# Designing a minibinder for a PIN domain surface

The binder covers a patch of helices and loops on a PIN domain-containing protein, where nonpolar side chains lie among polar groups.

Target sequence: MRFLLDTHAFLWFVLNDTRLSREALGLISDPKNDLLISPASYWEIAIKVSLGKYEIPSSFQSWIEHQISINNFEILPIRIAHAAKVATLSFHHRDPFDRLLAAQALSEQIPIISADRKLDLYSIERKW

The starting binder has 64 residues in three helices: MERERRERERKMEDLERRVRRLSRERGLSEIQYLRALRAASIYLKRRGEASDDVIRAIIEEVLQ

Structure prediction before any mutation:
């Protein structure tokens, strides 16, 4: 099955963080599943690195490319349809990155792996 | 077919045992072990085989 990773699910998986739920870990670890990462997520991570909020062990580009490659994650590009969906999205989130991830999940009709219960307000299938 | 499915299951079970053993030797946490298992499983599916040397290389990449 195809699943969109939210930013925290991606980070907690690649950083070995125990805040990742058992169900999320099982879905992400299963090689039968196709795991999608949005550019919105690694853009958000880059901003937090630039602000000194995250430390990563190498250059940002090398680190992101390595994590995507070794885990065989697929990049889900941001399309005009996703941006258009954001324009009509109810304001359950204020964070522009979370709003874009919700729009992508809705537009592509794929479940999202996320701890964020606010996503349940959008008719998105959420796994946690 | 049933023979092919059982062979794939056997190869995957053997891989899991080997990844678990080598992960324990290296002191991986449960999450690190599962990351290594996913990467090794994908490698096995793509290449048809995964030696212990390949698994060790994967474990070292997970630790980075």
């Amino acid at each position: 099955m195809r699943f969109l990773l939210d930013t925290h699910a991606f980070l907690w998986f690649v950083l070995n963080d125990t805040r990742l739920s058992r169900e999320a870990l099982g879905l992400i670890s299963d090689p039968k599943n196709d795991l999608l990462i949005s550019p919105a997520s690694y853009w958000e991570i880059a901003i937090k690195v630039s602000l000194g909020k995250y430390e990563i062990p190498s250059s940002f580009q090398s680190w992101i490319e390595h994590q995507i490659s070794i885990n065989n994650f697929e990049i889900l590009p941001i399309r005009i349809a996703h941006a258009a969906k954001v324009a009509t999205l109810s304001f359950h989130h204020r964070d522009p990155f979370d709003r874009l991830l919700a729009a992508q999940a809705l537009s592509e009709q794929i479940p999202i792996i996320s701890a964020d219960r606010k996503l349940d307000l959008y008719s998105i299938e959420r796994k946690w | 077919m049933e023979r092919e499915r059982r062979e794939r299951e056997r190869k995957m079970e053997d891989l899991e045992r080997r990844v678990r053993r080598l992960s324990r030797e290296r002191g991986l946490s449960e999450i690190q072990y599962l990351r290594a298992l996913r990467a090794a499983s994908i490698y096995l599916k793509r290449r048809g085989e995964a030696s212990d040397d390949v698994i060790r290389a994967i474990i070292e990449e997970v630790l980075q």

All structures and effects on binding here are computational predictions, not measurements. Each mutant is built on and compared with the reference, the best design so far. Residues belong to the binder unless marked as the target's.

## The face of helix 2

Leu34 touches target Leu25, Ser41 touches target Pro31, and Arg35 lies against target Phe13 while hydrogen bonding to target Val14, Asn16 and Gln67. Do threonine in place of Leu34, phenylalanine in place of Arg35 and methionine in place of Ser41 affect binding at all?

Result: Yes, they weaken predicted binding. The mutant cannot be placed reliably, so the cause is unclear.

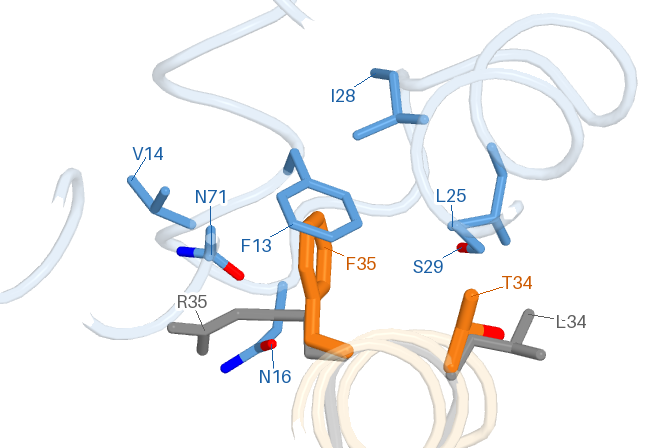
Phenylalanine 35 and threonine 34 near target Phe13 and Leu25, with old side chains gray, new ones orange and target residues blue. Each close-up shows one of several predicted models, with close polar atoms joined by dashes; only those that persist from model to model count as bonds in the text.

Ala39 grazes target Ile70, and Glu61 rests on target His66 and Ile70. How does affinity respond to tyrosine in place of Arg35, leucine in place of Ala39, methionine in place of Ser41 and leucine in place of Glu61?

Result: Predicted affinity falls. No dependable pose emerges, though the added bulk may crowd the interface.

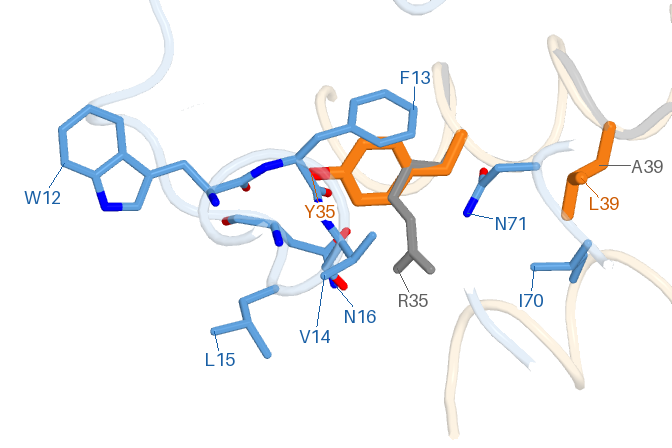
Tyrosine 35 and leucine 39, overlaid near target Phe13 and Ile70.

Gln32 touches target Asn16, Arg46 hydrogen bonds to target Asn72, and Glu4 has no steady partner. Should arginine in place of Glu4, glutamate in place of Gln32 and lysine in place of Arg46 increase affinity?

Result: No; essentially no change is expected, and the reference stays. Glu32 still meets target Asn16, while Lys46 only brushes target Asn72, suggesting that the lost hydrogen bond matters little here.

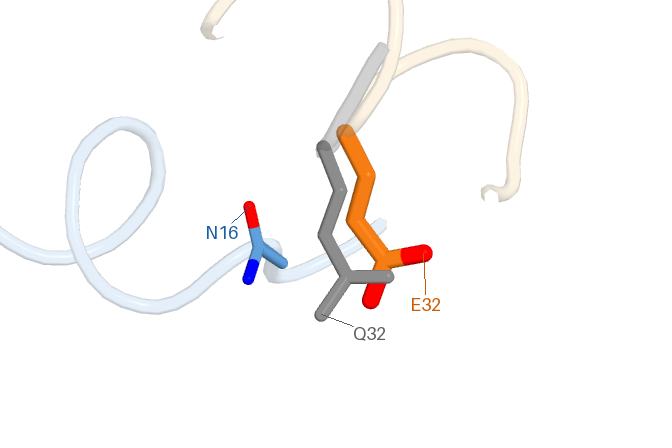
Glutamate in place of Gln32, beside target Asn16.

Arg38 hydrogen bonds to the backbone of target Ile28, Asp30 and Asn71, and Val62 grazes target Ile70. Would lysine in place of Leu34, methionine in place of Arg38 and leucine in place of Val62 give a better binder?

Result: No, a worse one is predicted. Its placement is uncertain, but methionine cannot supply arginine's side-chain hydrogen bonds, a plausible cost.

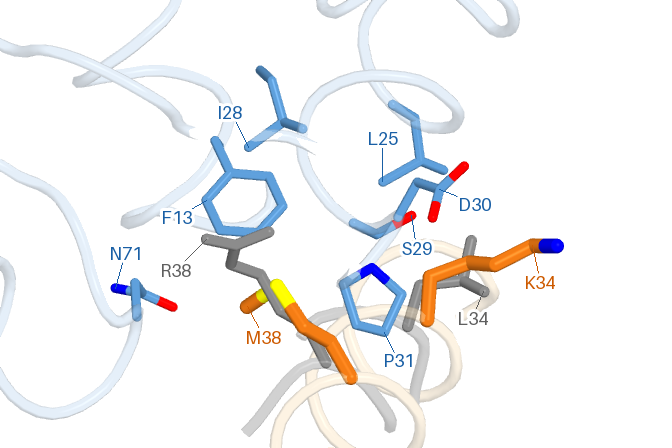
Methionine 38 and lysine 34 near target Leu25, Ile28 and Asn71.

Arg35 reaches target Phe13 and its polar neighbours, while Glu61 meets target His66 and Ile70. Would methionine in place of Arg35 and glutamine in place of Glu61 destabilise the complex?

Result: No, it is predicted to be far more stable, and this mutant becomes the reference. Met35 gives up arginine's hydrogen bonds but lies on target Phe13, which Ile31 now reaches too. Gln61 keeps both neighbours and adds a backbone hydrogen bond to target His66. A flexible, uncharged side chain may suit the aromatic patch better than a charge or rigid ring, although neither change is tested alone.

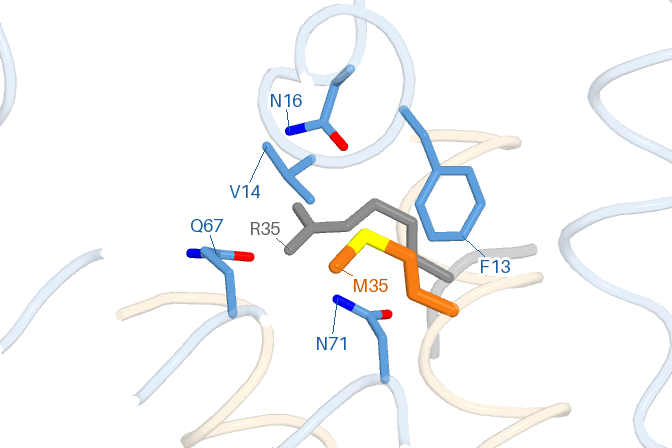
Methionine in place of Arg35, near target Phe13, Val14 and Asn16.

## The rim and outlying positions

Ser29 grazes target Asn16, Gln32 rests against it, and Val62 skims target Ile70. Do lysine in place of Ser29, arginine in place of Gln32 and lysine in place of Val62 bring stronger binding?

Result: No, predicted binding weakens greatly. With no trustworthy pose, poor tolerance of long, positive side chains here is only a guess.

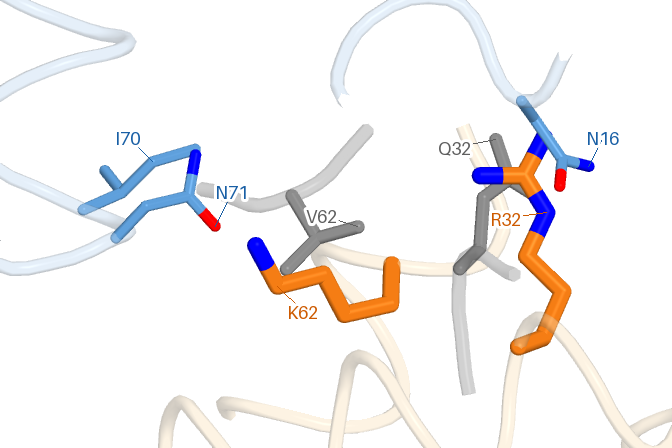
Arginine 32 and lysine 62 near target Asn16 and Ile70.

Glu13, Arg47 and Ile55 make no lasting target contact. Do arginine in place of Glu13, histidine in place of Arg47 and valine in place of Ile55 do anything to binding?

Result: Yes, they strengthen predicted binding, and all are carried forward. The new residues also lack steady contacts, so the interface does not explain the gain.

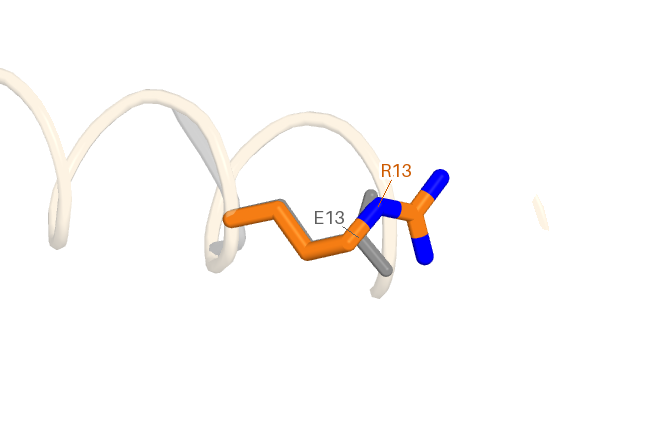
Arginine in place of Glu13, with no target residue nearby.

## Helix 2 and its surroundings

Met35 lies on target Phe13, while Arg13, Ala57 and Leu63 have no steady partners. What happens to affinity with glutamate in place of Arg13, arginine in place of Met35, glutamate in place of Ala57 and arginine in place of Leu63?

Result: Predicted affinity falls sharply. Arg35 regains its hydrogen bonds, but Ile31 leaves target Phe13 and Ser29 loses a hydrogen bond to target Asn16. Arginine may disturb its neighbours, though the other changes could contribute.

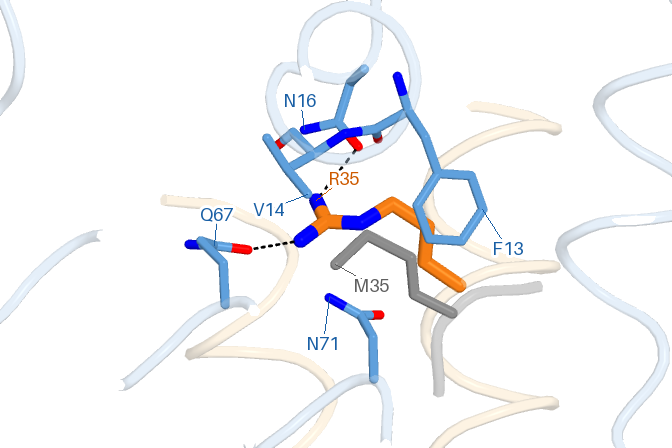
Arginine in place of Met35, near target Phe13, Asn16 and Gln67.

Arg38 grips the target backbone, Ala39 skims target Ile70, Ser41 meets target Pro31, and Arg46 bonds to target Asn72. Should threonine in place of Arg38, valine in place of Ala39, isoleucine in place of Ser41 and tyrosine in place of Arg46 raise affinity?

Result: No; a large decrease is expected. The pose is unresolved, but threonine is probably too short to replace arginine's backbone bonds.

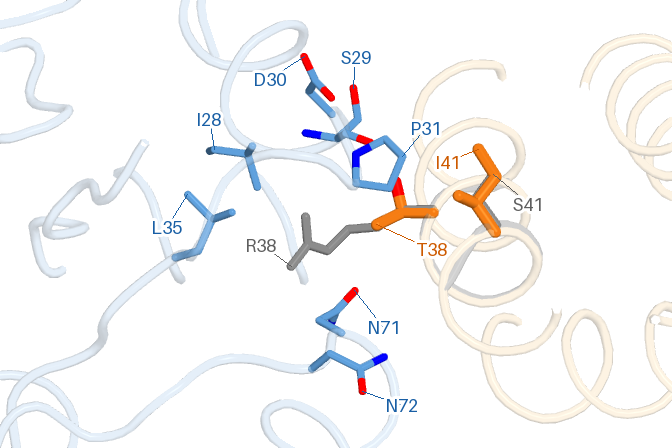
Threonine 38 and isoleucine 41, overlaid near target Ile28, Pro31 and Asn71.

Leu34 touches target Leu25 and Ser41 touches target Pro31; Gly48 and Asp52 lack steady contacts. Would glycine in place of Leu34, threonine in place of Ser41, proline in place of Gly48 and asparagine in place of Asp52 make a better binder?

Result: Yes, a better binder is predicted, and it becomes the reference. Gly34 hardly touches the target and Thr41 stays on target Pro31, while Glu30 gains contact with target Leu25 and Ile31 with target Asp17. Removing leucine's bulk may let the helix settle closer, but no single change can take the credit.

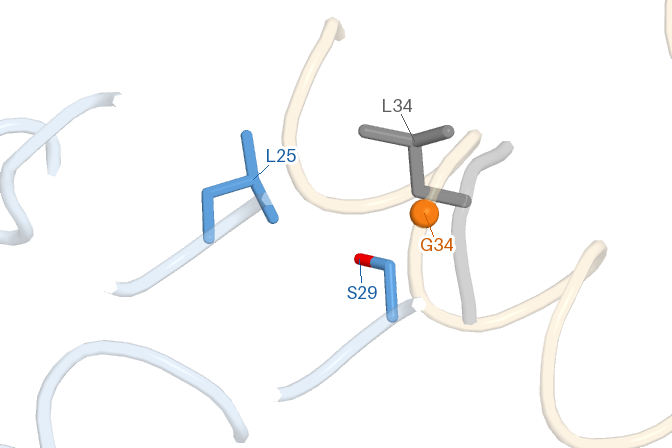
Glycine in place of Leu34, near target Leu25 and Ser29.

Ala39 now rests on target Ile70, while Arg5 and Arg20 have no steady partners. Would glutamate in place of Arg5, glutamate in place of Arg20 and threonine in place of Ala39 destabilise the complex?

Result: No, predicted stability stays about the same, and the reference is kept. Thr39 adds a hydrogen bond to the backbone of target Ile70, but Gln61 loses its hold on target His66 and Ile70, perhaps cancelling the gain.

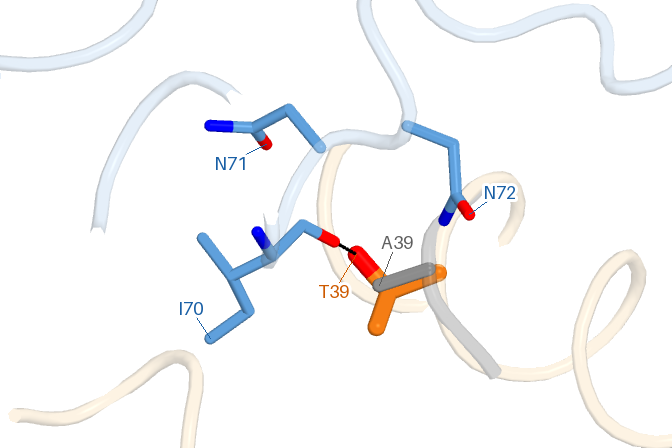
Threonine in place of Ala39, near target Ile70, Asn71 and Asn72.

Glu30 forms a salt bridge with target Arg22, Arg38 bonds to the target backbone, and Ala39 and, faintly, Ile58 touch target Ile70. Do aspartate in place of Glu30, alanine in place of Arg38, serine in place of Ala39 and leucine in place of Ile58 strengthen binding?

Result: No, predicted binding is far weaker. No reliable arrangement is found, and losing arginine's hydrogen bonds is again a likely contributor.

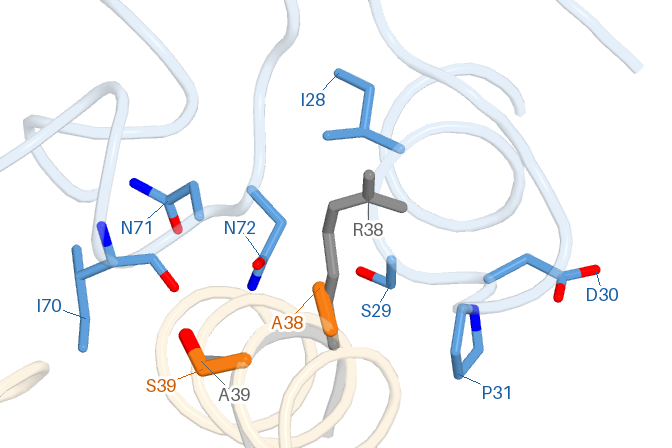
Alanine 38 and serine 39, overlaid near target Ile28, Asp30 and Ile70.

## Helix 1 and the other flanking contacts

Glu4 and Arg8 do not steadily engage the target. Do alanine in place of Glu4 and methionine in place of Arg8 affect binding at all?

Result: Yes, they weaken predicted binding. Neither new residue engages the target, but Arg46 loses its bond to target Asn72, and Glu16 no longer sits close to target Asp30. These distant shifts offer no clear explanation.

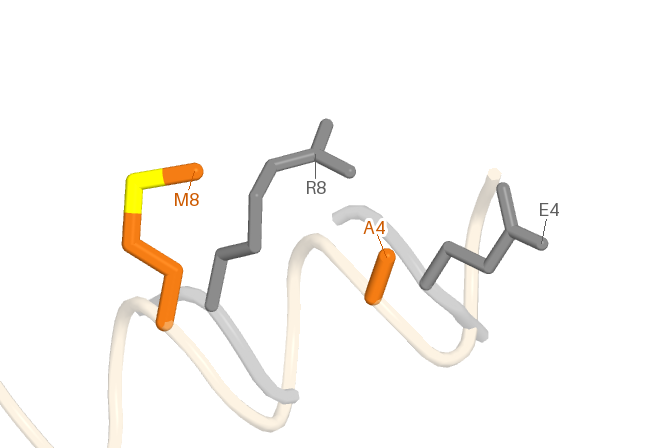
Alanine 4 and methionine 8, with no target residue nearby.

Glu16 and Ile42 touch target Pro31, Ser29 bonds to target Asn16, and Gln61 meets target His66 and Ile70. How does affinity respond to leucine in place of Glu16, tyrosine in place of Ser29, serine in place of Ile42 and tyrosine in place of Gln61?

Result: Predicted affinity drops steeply. The new contacts are uncertain; serine may pack too little, or the tyrosines may not fit.

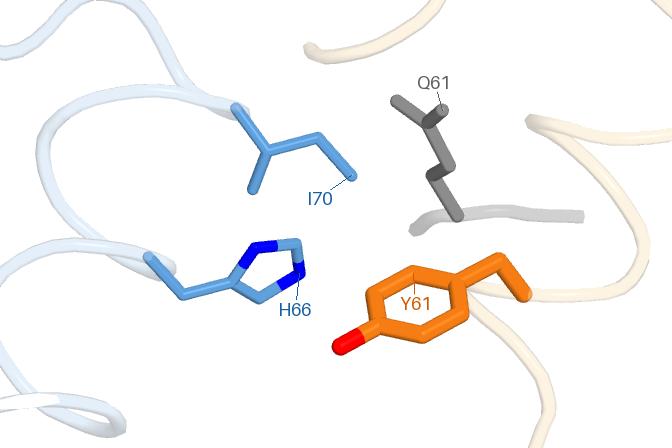
Tyrosine in place of Gln61, near target His66 and Ile70.

Met12 lies against target Lys32, Glu16 is near target Asp30, and Arg38 and Gln61 both hydrogen bond to the target. Should glutamine in place of Met12, aspartate in place of Glu16, methionine in place of Arg38 and histidine in place of Gln61 increase affinity?

Result: No; a large decrease is expected. Like every mutant lacking Arg38, this one has no settled pose, consistent with that residue acting as an anchor.

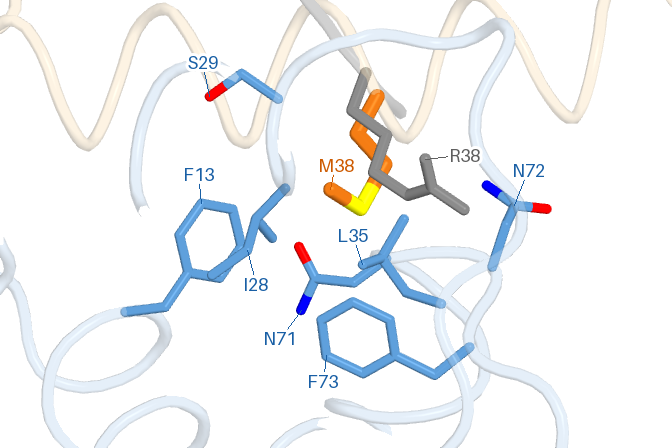
Methionine in place of Arg38, overlaid near target Ile28, Asn71 and Asn72.

Met12, Met35, Thr41 and Gln61 contact target Lys32, Phe13, Pro31 and His66, respectively. Would glutamate in place of Met12, arginine in place of Met35, serine in place of Thr41 and glutamate in place of Gln61 give a better binder?

Result: No, a far worse one is predicted. Ser41 keeps its contact, but Glu12 only brushes target Lys32 and Glu61 lacks the backbone hydrogen bond. With Arg35 back, Ile31 again leaves target Phe13 and Ser29 loses its bond to target Asn16, suggesting that arginine costs more than its own bonds repay.

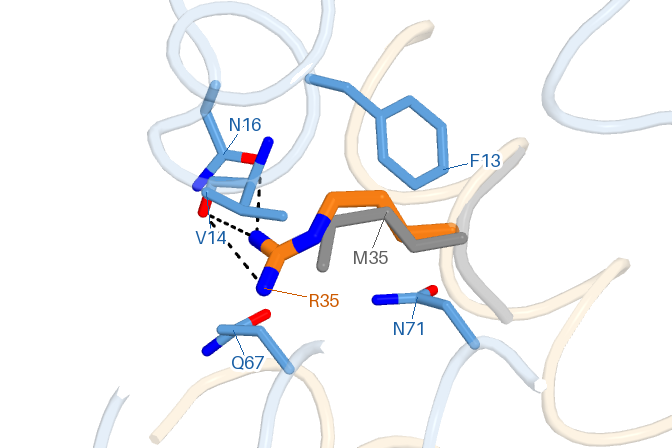
Arginine in place of Met35, near target Phe13, Val14 and Asn16.

Arg5, Glu9 and Ser23 make no lasting target contact. Would glutamate in place of Arg5, alanine in place of Glu9 and alanine in place of Ser23 destabilise the complex?

Result: No, predicted stability is about the same, and the reference stays. The replacements probably lie too far from the interface to matter.

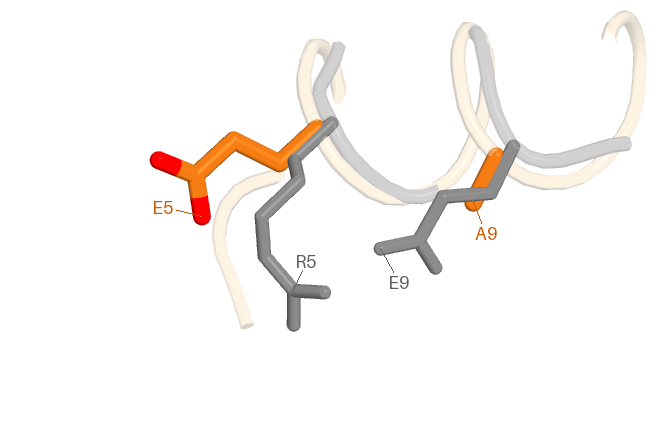
Glutamate 5 and alanine 9, with no target residue nearby.

## The whole interface

The best design carries Arg13, Gly34, Met35, Thr41, His47, Pro48, Asn52, Val55 and Gln61. Its interface is confidently modelled, and its predicted binding is far better than the starting binder's.

Final sequence: MERERRERERKMRDLERRVRRLSRERGLSEIQYGMALRAATIYLKRHPEASNDVVRAIIEQVLQ

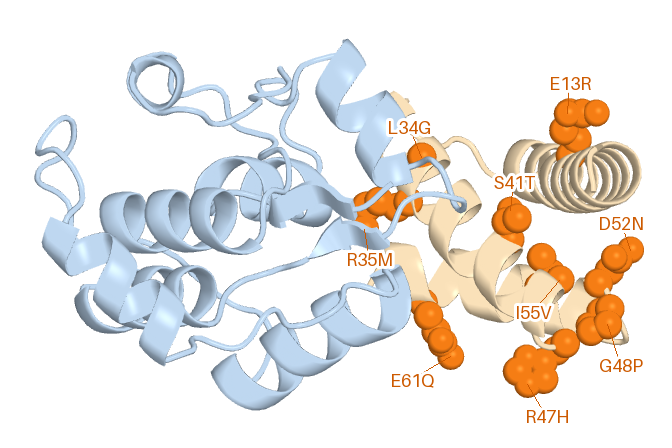
The final complex, with the target pale blue, the binder pale orange and side chains that differ from the start as orange spheres.

The predictions favor an interface carried by helix 2. Position 38 appears to need arginine, whose long side chain bonds to the backbone of target Ile28, Asp30, Asn33, Asn71 and Asn72. Nonpolar Met35 and Ile31 cover target Phe13, with small residues at 34 and 39. Around them, Glu30 pairs with target Arg22, Ser29 bonds to target Asn16, Thr41 and Ile42 cover target Pro31, and neutral Gln61 meets target His66 and Ile70.

The predictions disfavor mutants that replace Arg38, put arginine or an aromatic ring at 35, or add positive charges at 29, 32 and 62 together. Because changes come in groups, these preferences are inferences. Extra hydrogen bonds do not guarantee better predicted binding, and positions away from the interface can shift it either way.